# Substitutions in a nanobody against a Cro/CI family regulator

The starting design is a 116-residue nanobody (VHH) that sits across helices and adjoining loops of a bacterial transcriptional regulator of the Cro/CI family.

Target sequence: MLDTKGGQDTAMDTISAIKTRILRLCAERNITINKLATMSALPPSSVKNILYGKSTDPKISTIKKICDGLDMTLIDFFDAPEFENLEPEIK

Starting nanobody: QLQLVESGGGLVQAGGSLRLSCTASGSTIMMGWFRQGPGKEREFVAVIIIEERFTYYVDSVKGRFTISRDNAKNTLYLQMNSLKSEDTAVYYCAAVASYEDGEFYWGKGTRVTVSS

Backbone model:
């Protein structure tokens, strides 16, 4: 049984937050992962590598293409609960 | 290929509660609920992203609806409390099976009617 609160109780690493944001945007807009790639002028593999965890450090230009495909800003992408409690990158 | 079967819809008085269930025939990475009210387009209600244990709700249901999942039964739930007439809709379960597939799979829907 999951928590009734939105978001999560433990810190996410940065790539997991990016994955989660993309997946939530797909759900909210009723679009598939393949459709998102097409809308963003990206190969499906580029989006799937982020989601599958093969790309742990995606380029900011890839994130911007996803934003362009979704008609949103980088500010809108990152102003989200997925990014509010991230694990530090400096370890 | 992935099959989703919803249940739990029905007629309920405003202020009442109902729990929807959705059983998936295989593994999923993301599951959610959508609804389509009379004369309206289908709208997002709630989602769970399974590996990250992240849940998110449309604003109109926050605090009233709770999405949850029983991993052992491969079953998604939507607990709907404090129901309003505006919640009247056909509720659809949706899921993504894998990142490789990337497609949404949909149930046939279960009808919820909230009477005053």
């Amino acid at each position: 049984m999951l928590d009734t609160k939105g978001g999560q109780d433990t810190a996410m690493d940065t790539i997991s937050a990016i994955k989660t944001r993309i997946l939530r945007l797909c759900a909210e807009r009723n679009i598939t992962i393949n459709k998102l790639a097409t809308m963003s002028a990206l190969p499906p593999s580029s989006v799937k590598n982020i989601l599958y965890g093969k790309s742990t450090d995606p380029k900011i230009s890839t994130i911007k293409k996803i934003c362009d495909g979704l008609d949103m800003t980088l500010i809108d992408f990152f102003d989200a609960p997925e990014f509010e409690n991230l694990e530090p990158e400096i370890k | 290929q992935l099959q989703l079967v919803e249940s739990g819809g029905g007629l309920v008085q405003a202020g009442g509660s109902l729990r929807l269930s959705c059983t998936a025939s295989g593994s999923t990475i993301m599951m959610g609920w959508f609804r389509q009210g009379p004369g309206k387009e289908r709208e997002f209600v709630a989602v769970i992203i399974i590996e990250e244990r992240f849940t998110y709700y449309v604003d109109s249901v926050k605090g009233r609806f709770t999405i949850s999942r029983d991993n052992a039964k491969n079953t998604l739930y939507l607990q709907m409390n404090s129901l309003k007439s505006e919640d009247t809709a056909v509720y659809y379960c949706a899921a993504v099976a894998s990142y490789e597939d990337g497609e949404f799979y949909w149930g046939k829907g279960t009808r919820v009617t909230v009477s005053s």

All structures and binding effects here come from computed models of the complex, not from measurements. Residues are numbered sequentially along each chain, without an antibody numbering scheme.

The binder's M30, F34, F44, V47 and I49 form a nonpolar surface over the target helix around L23 and A27, while its E51 and E52 make salt bridges with target K19. On one side, binder F54 and Y56 lie against target R24. On the other, the binder segment from Y99 to W106 reaches target N30 through I33, as well as K48, L51 and Y52.

## V96->T

With V96->T, the nanobody is predicted to bind far better. The valine has no steady contact with the target, and the threonine only grazes target I33. Threonine keeps valine's branched shape but exchanges a methyl for a hydroxyl, which may influence how the following loop sits. So faint a contact does not itself explain the gain. This variant becomes the best design so far.

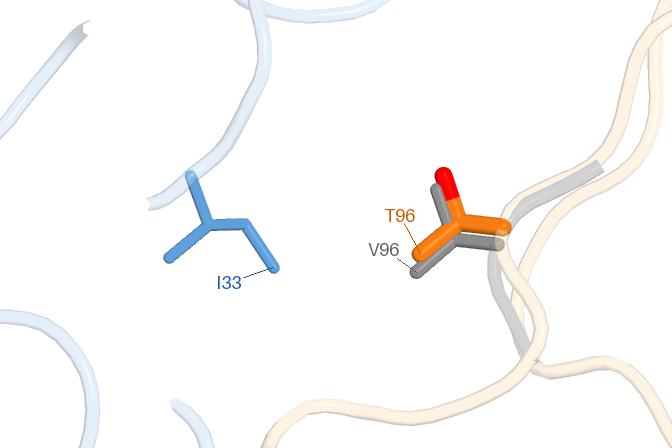
V96->T beside target I33, with the old side chain in gray, the new one in orange and the target in blue. In every panel, a dashed line is a polar contact in that particular model; some don't hold up in repeat predictions, and the text doesn't count them.

## M30->L and Y99->N

Together, M30->L and Y99->N are computed to be strongly unfavorable. Beforehand, binder M30 rests on target L23 and A27, and binder Y99 hydrogen-bonds to target K19 while lying against L23, L51 and Y52. The variant cannot be placed reliably on the target. Losing the aromatic ring or the flexible methionine could spoil the fit, but their effects cannot be separated. Neither substitution is kept.

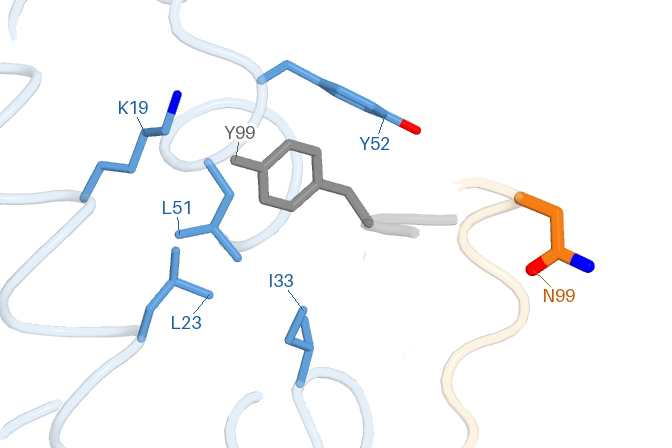
Y99->N laid onto the earlier design's pose, with target K19, L23, I33, L51 and Y52.

## F54->R and F104->Q

The variant carrying F54->R and F104->Q is predicted to bind more tightly. Binder F54 lies among target G6, G7, M12, T20, P81 and E82. Arginine reaches along G7, Q8, M12 and T20 and donates hydrogen bonds to the target backbone at G7 and T10. At binder position 104, packing against target N30 and I31 gives way to a hydrogen bond with N30.

The pose also shifts: binder T55 gains a hydrogen bond to target Q8, and binder M30 leaves target A27. Polar side chains plausibly suit these target loops, although neither substitution can be credited alone. Both are carried forward.

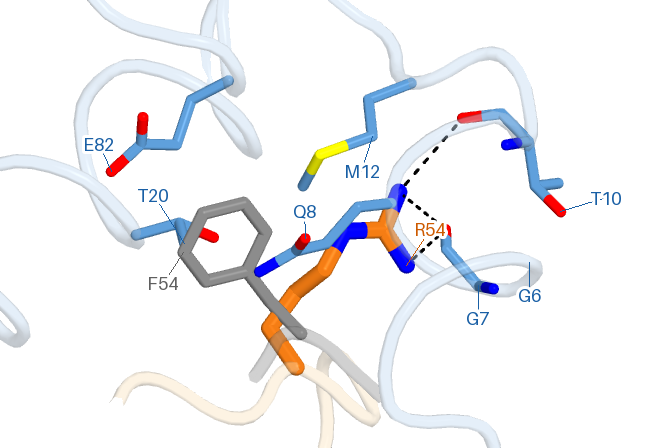
F54->R among target G6, G7, Q8, T10, M12, T20 and E82.

## E103->Q

E103->Q is expected to hurt binding greatly. The glutamate lies against target N34 and hydrogen-bonds to it, whereas glutamine hardly reaches it. The neighboring binder G102 also loses its backbone hydrogen bonds to N34. Since the side chains are similar in size, the likely difference is the carboxylate, a stronger hydrogen-bond acceptor that may hold the loop in place. E103 stays.

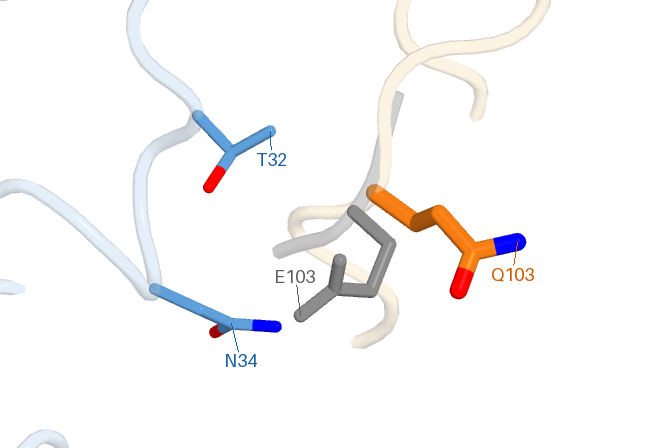
E103->Q near target T32 and N34.

## R54->S

Much weaker binding is predicted for R54->S. Serine only brushes target K5 and T20, giving up arginine's packing and its bonds to the target backbone. The hydrogen bonds from binder T55 to target Q8 and from binder Y99 to target K19 also disappear. Serine is probably too short to span this site, and R54 is retained.

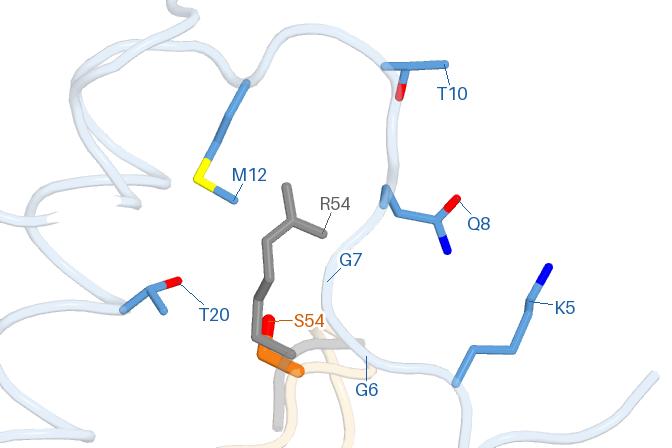
R54->S with target K5, G7, Q8, T10, M12 and T20.

## Y56->L and Y99->D

Combining Y56->L with Y99->D leaves predicted binding about the same. Binder Y56 lies against target T20, R24 and E82 and hydrogen-bonds to E82; leucine instead meets M12, P81 and E82. Aspartate at binder position 99 keeps only a faint touch on target Y52.

The pose shifts, bringing binder I29 onto target L23 and Y52. That may compensate for the missing ring of Y99, which covers the same surface in the best design so far. The pair is not adopted.

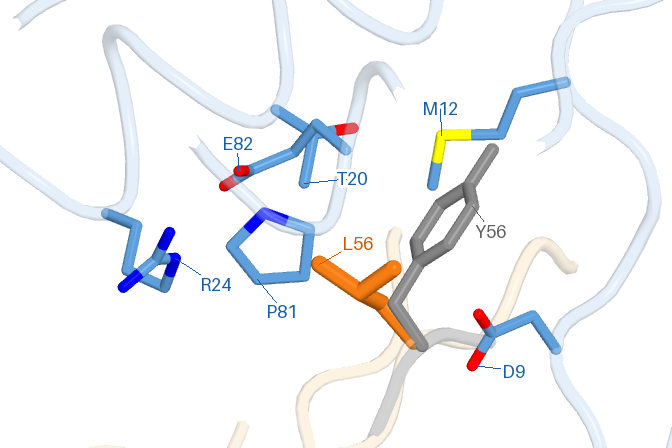
Y56->L near target M12, T20, R24, P81 and E82, with the old binder laid onto the new pose.

## R54->Y and Q104->R

With R54->Y and Q104->R, the design is predicted to bind worse. Tyrosine leaves the target loop around G7 and hydrogen-bonds to target R24 and E82, while binder T55 loses its bond to target Q8. The new R104 keeps a hydrogen bond to target N30 and adds bonds to the backbone of C26 and I31. New hydrogen bonds therefore do not guarantee a better prediction. Either substitution could be responsible, and both are dropped.

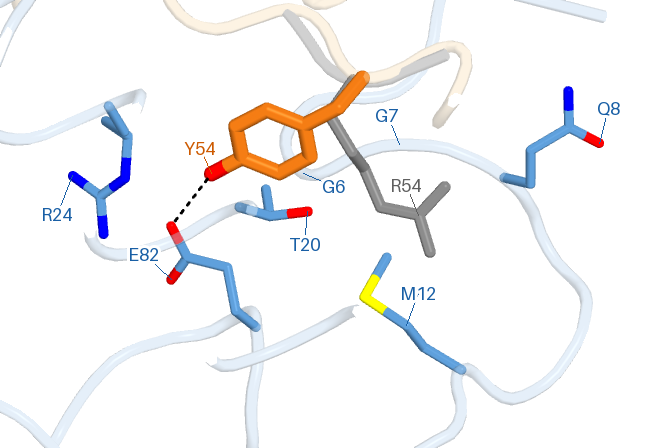
R54->Y amid target G7, Q8, M12, T20, R24 and E82.

## Y99->W

Y99->W is computed to be highly unfavorable. Tyrosine fits against target L23, L51 and Y52 and hydrogen-bonds to K19, but the tryptophan variant yields no dependable arrangement of the complex. Because aspartate is tolerated here alongside Y56->L, the bulk of the indole may matter more than the loss of tyrosine's contacts. Y99 remains.

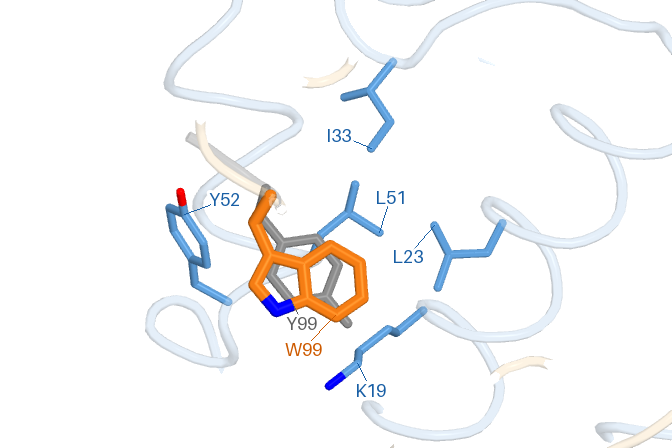
Y99->W with target K19, L23, I33, L51 and Y52.

## T96->Y

The T96->Y variant is predicted to bind more weakly. Where threonine just reaches target I33, tyrosine presses against it and hydrogen-bonds to the backbone of I31 and I33. However, binder Q104 loses its bond to target N30. A large ring may disturb its neighbors more than its own contacts repay, so T96 is kept.

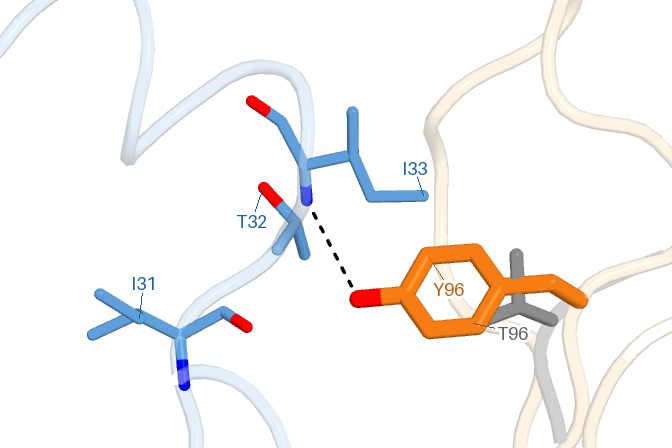
T96->Y beside target I31, T32 and I33.

## Q104->L

Q104->L is expected to hurt binding severely. Leucine cannot reproduce glutamine's side-chain hydrogen bond to target N30, and the model finds no trustworthy placement for the variant. Polarity is unlikely to be the whole explanation, since the original phenylalanine does support a bound pose. Leucine may offer neither the amide's bond nor the ring's broad surface. The design keeps Q104.

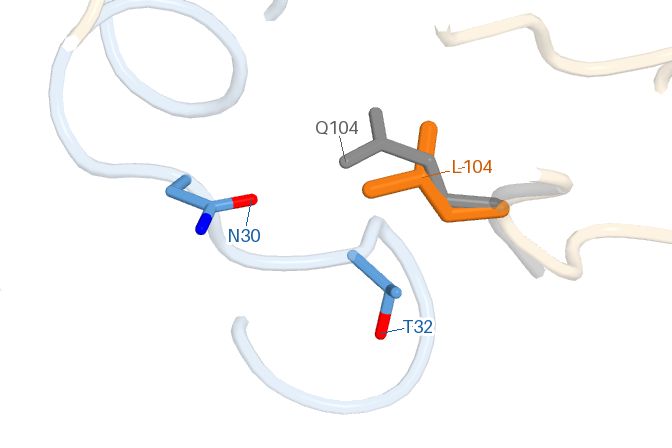
Q104->L laid onto the earlier design's pose, near target N30 and T32.

## S98->D

Tighter binding is predicted for S98->D. Serine has no steady target contact, and aspartate only skims target Y52. The larger changes lie elsewhere: binder I29 settles onto target L23 and Y52, binder M30 regains target A27, and binder Y99 releases target K19 and L23. The benefit thus appears indirect, perhaps through a loop adjustment that changes which residues cover the helix. D98 joins the best design so far.

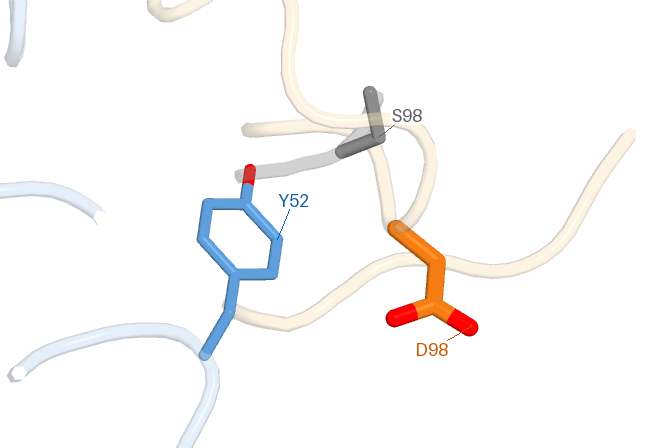
S98->D next to target Y52.

## E103->S

With E103->S, the nanobody is predicted to bind far worse. Serine loses the hydrogen bond to target N34 and makes only glancing contact with T32. The packing just gained by binder I29 and M30 is lost as well, suggesting that a short side chain here affects how the wider interface is seated. The substitution is discarded.

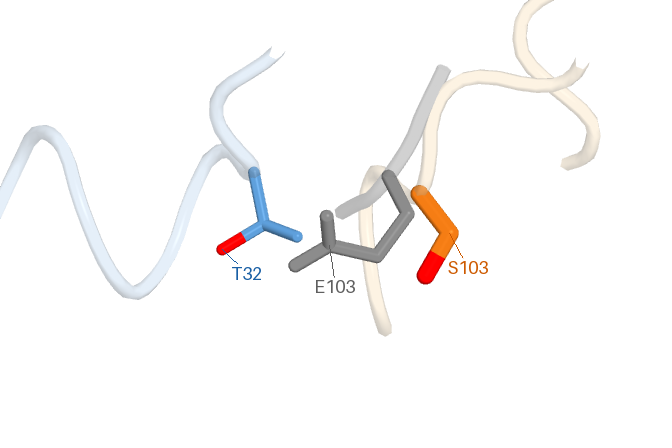
E103->S near target T32, with the old binder laid onto the new pose.

## R54->F

The reversion R54->F is computed to be roughly neutral. Arginine's bonds to the target backbone at G7 and T10 disappear, but phenylalanine lies against target G7, T20, P81 and E82. Binder T55 now hydrogen-bonds to target G7, and binder Y56 to target R24.

The site evidently accepts either set of contacts. This hints that F104->Q contributes to the earlier paired gain, although the surrounding sequence has since changed. R54 stays in place.

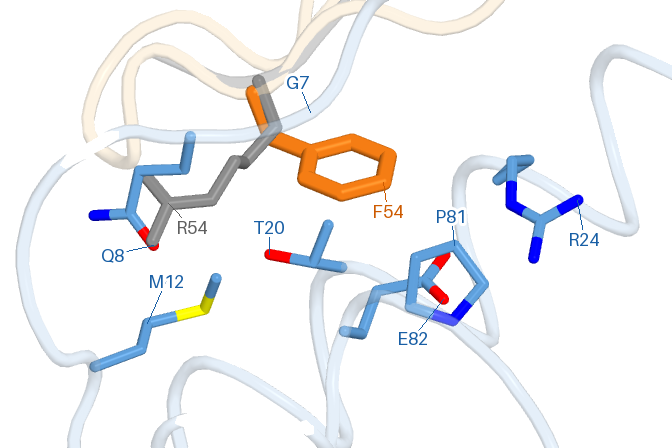
R54->F among target G7, Q8, M12, T20, R24, P81 and E82.

## R53->Q

R53->Q is expected to make little difference to binding. Both side chains rest against target G7, and arginine has no salt bridge to lose, so its charge seems dispensable. The best design so far is unchanged.

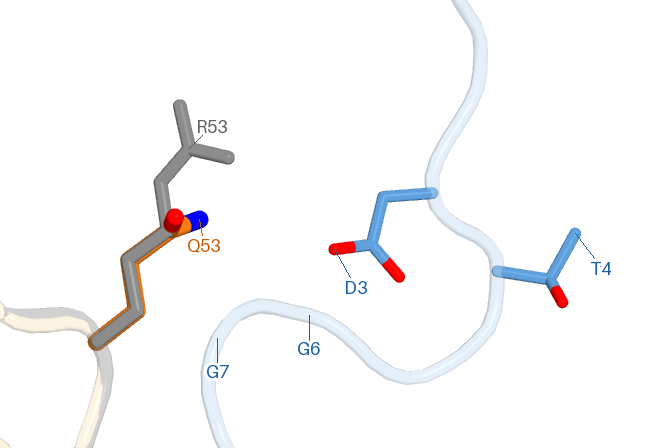
R53->Q beside target D3, T4, G6 and G7.

## E103->L

The substitution E103->L is computed to be very unfavorable. It replaces the group that hydrogen-bonds to target N34 with a hydrocarbon, and the resulting complex is too uncertain to show new contacts. The result is consistent with a need for the carboxylate, and leucine is not adopted.

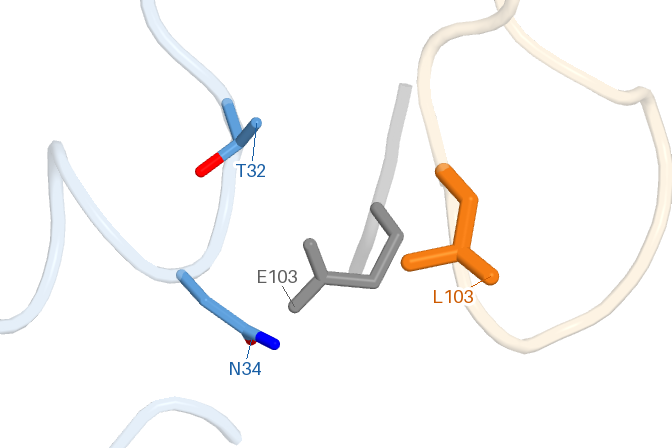
E103->L with target T32 and N34.

## E100->Q

Predicted binding is essentially unchanged by E100->Q. The residue keeps its backbone hydrogen bond to target K48 and its packing against Y52, while a salt bridge to target K54 becomes a hydrogen bond. Unlike at binder position 103, the amide preserves the contacts, which probably explains the tolerance. E100 is retained.

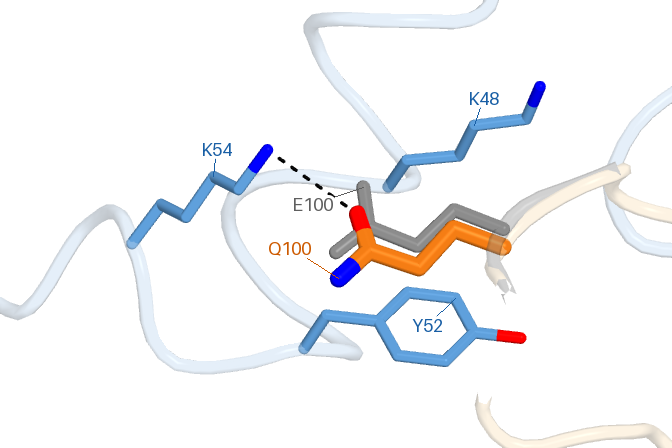
E100->Q with target K48, Y52 and K54.

## E103->Y

The E103->Y variant is predicted to bind much more weakly. The ring lies against target T32 and does not replace the hydrogen bond to N34. The pose shifts, separating binder I29 from target L23, and binder F44 and V47 from target A27. The added local packing seems a poor exchange for these losses, and the variant is set aside.

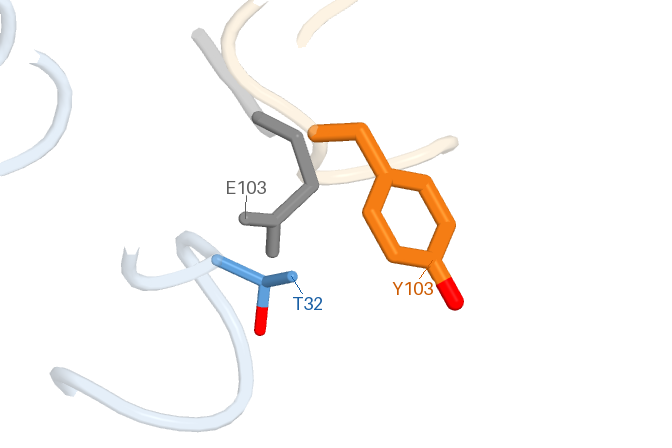
E103->Y beside target T32, with the old binder laid onto the new pose.

## The resulting design and what the target favors

The best design overall carries F54->R, V96->T, S98->D and F104->Q. It is predicted to bind far better than the starting nanobody, with a confidently modelled interface.

Final nanobody: QLQLVESGGGLVQAGGSLRLSCTASGSTIMMGWFRQGPGKEREFVAVIIIEERRTYYVDSVKGRFTISRDNAKNTLYLQMNSLKSEDTAVYYCAATADYEDGEQYWGKGTRVTVSS

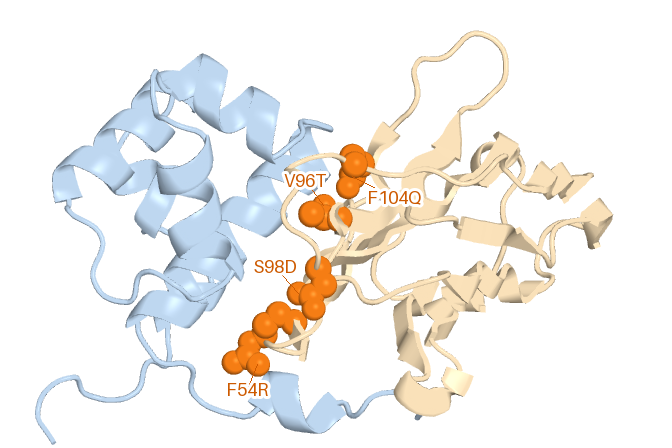
The final complex, with the target in pale blue, the binder in pale orange and the side chains that differ from the start as orange spheres.

The predictions favor nonpolar cover for target L23 and A27, supplied by binder I29, M30, F34, F44, V47 and I49, with the acidic E51 and E52 facing target K19. The clearest preference is for glutamate at binder position 103, which engages target N34 alongside the backbone of binder G102. Glutamine, serine, leucine and tyrosine are all strongly disfavored there.

In the same binder segment, the models prefer threonine to valine or tyrosine at 96, and aspartate to serine at 98, although neither makes much direct contact. Glutamine suits 104, even though its bond to target N30 is not among the final contacts. Binder position 54 calls for a large side chain, arginine or phenylalanine, that spans from the target's G7 loop to T20, whereas positions 53 and 100 each tolerate losing their charge. Besides replacing E103, the choices the predictions most discourage are serine at 54, tryptophan at 99 and leucine at 104.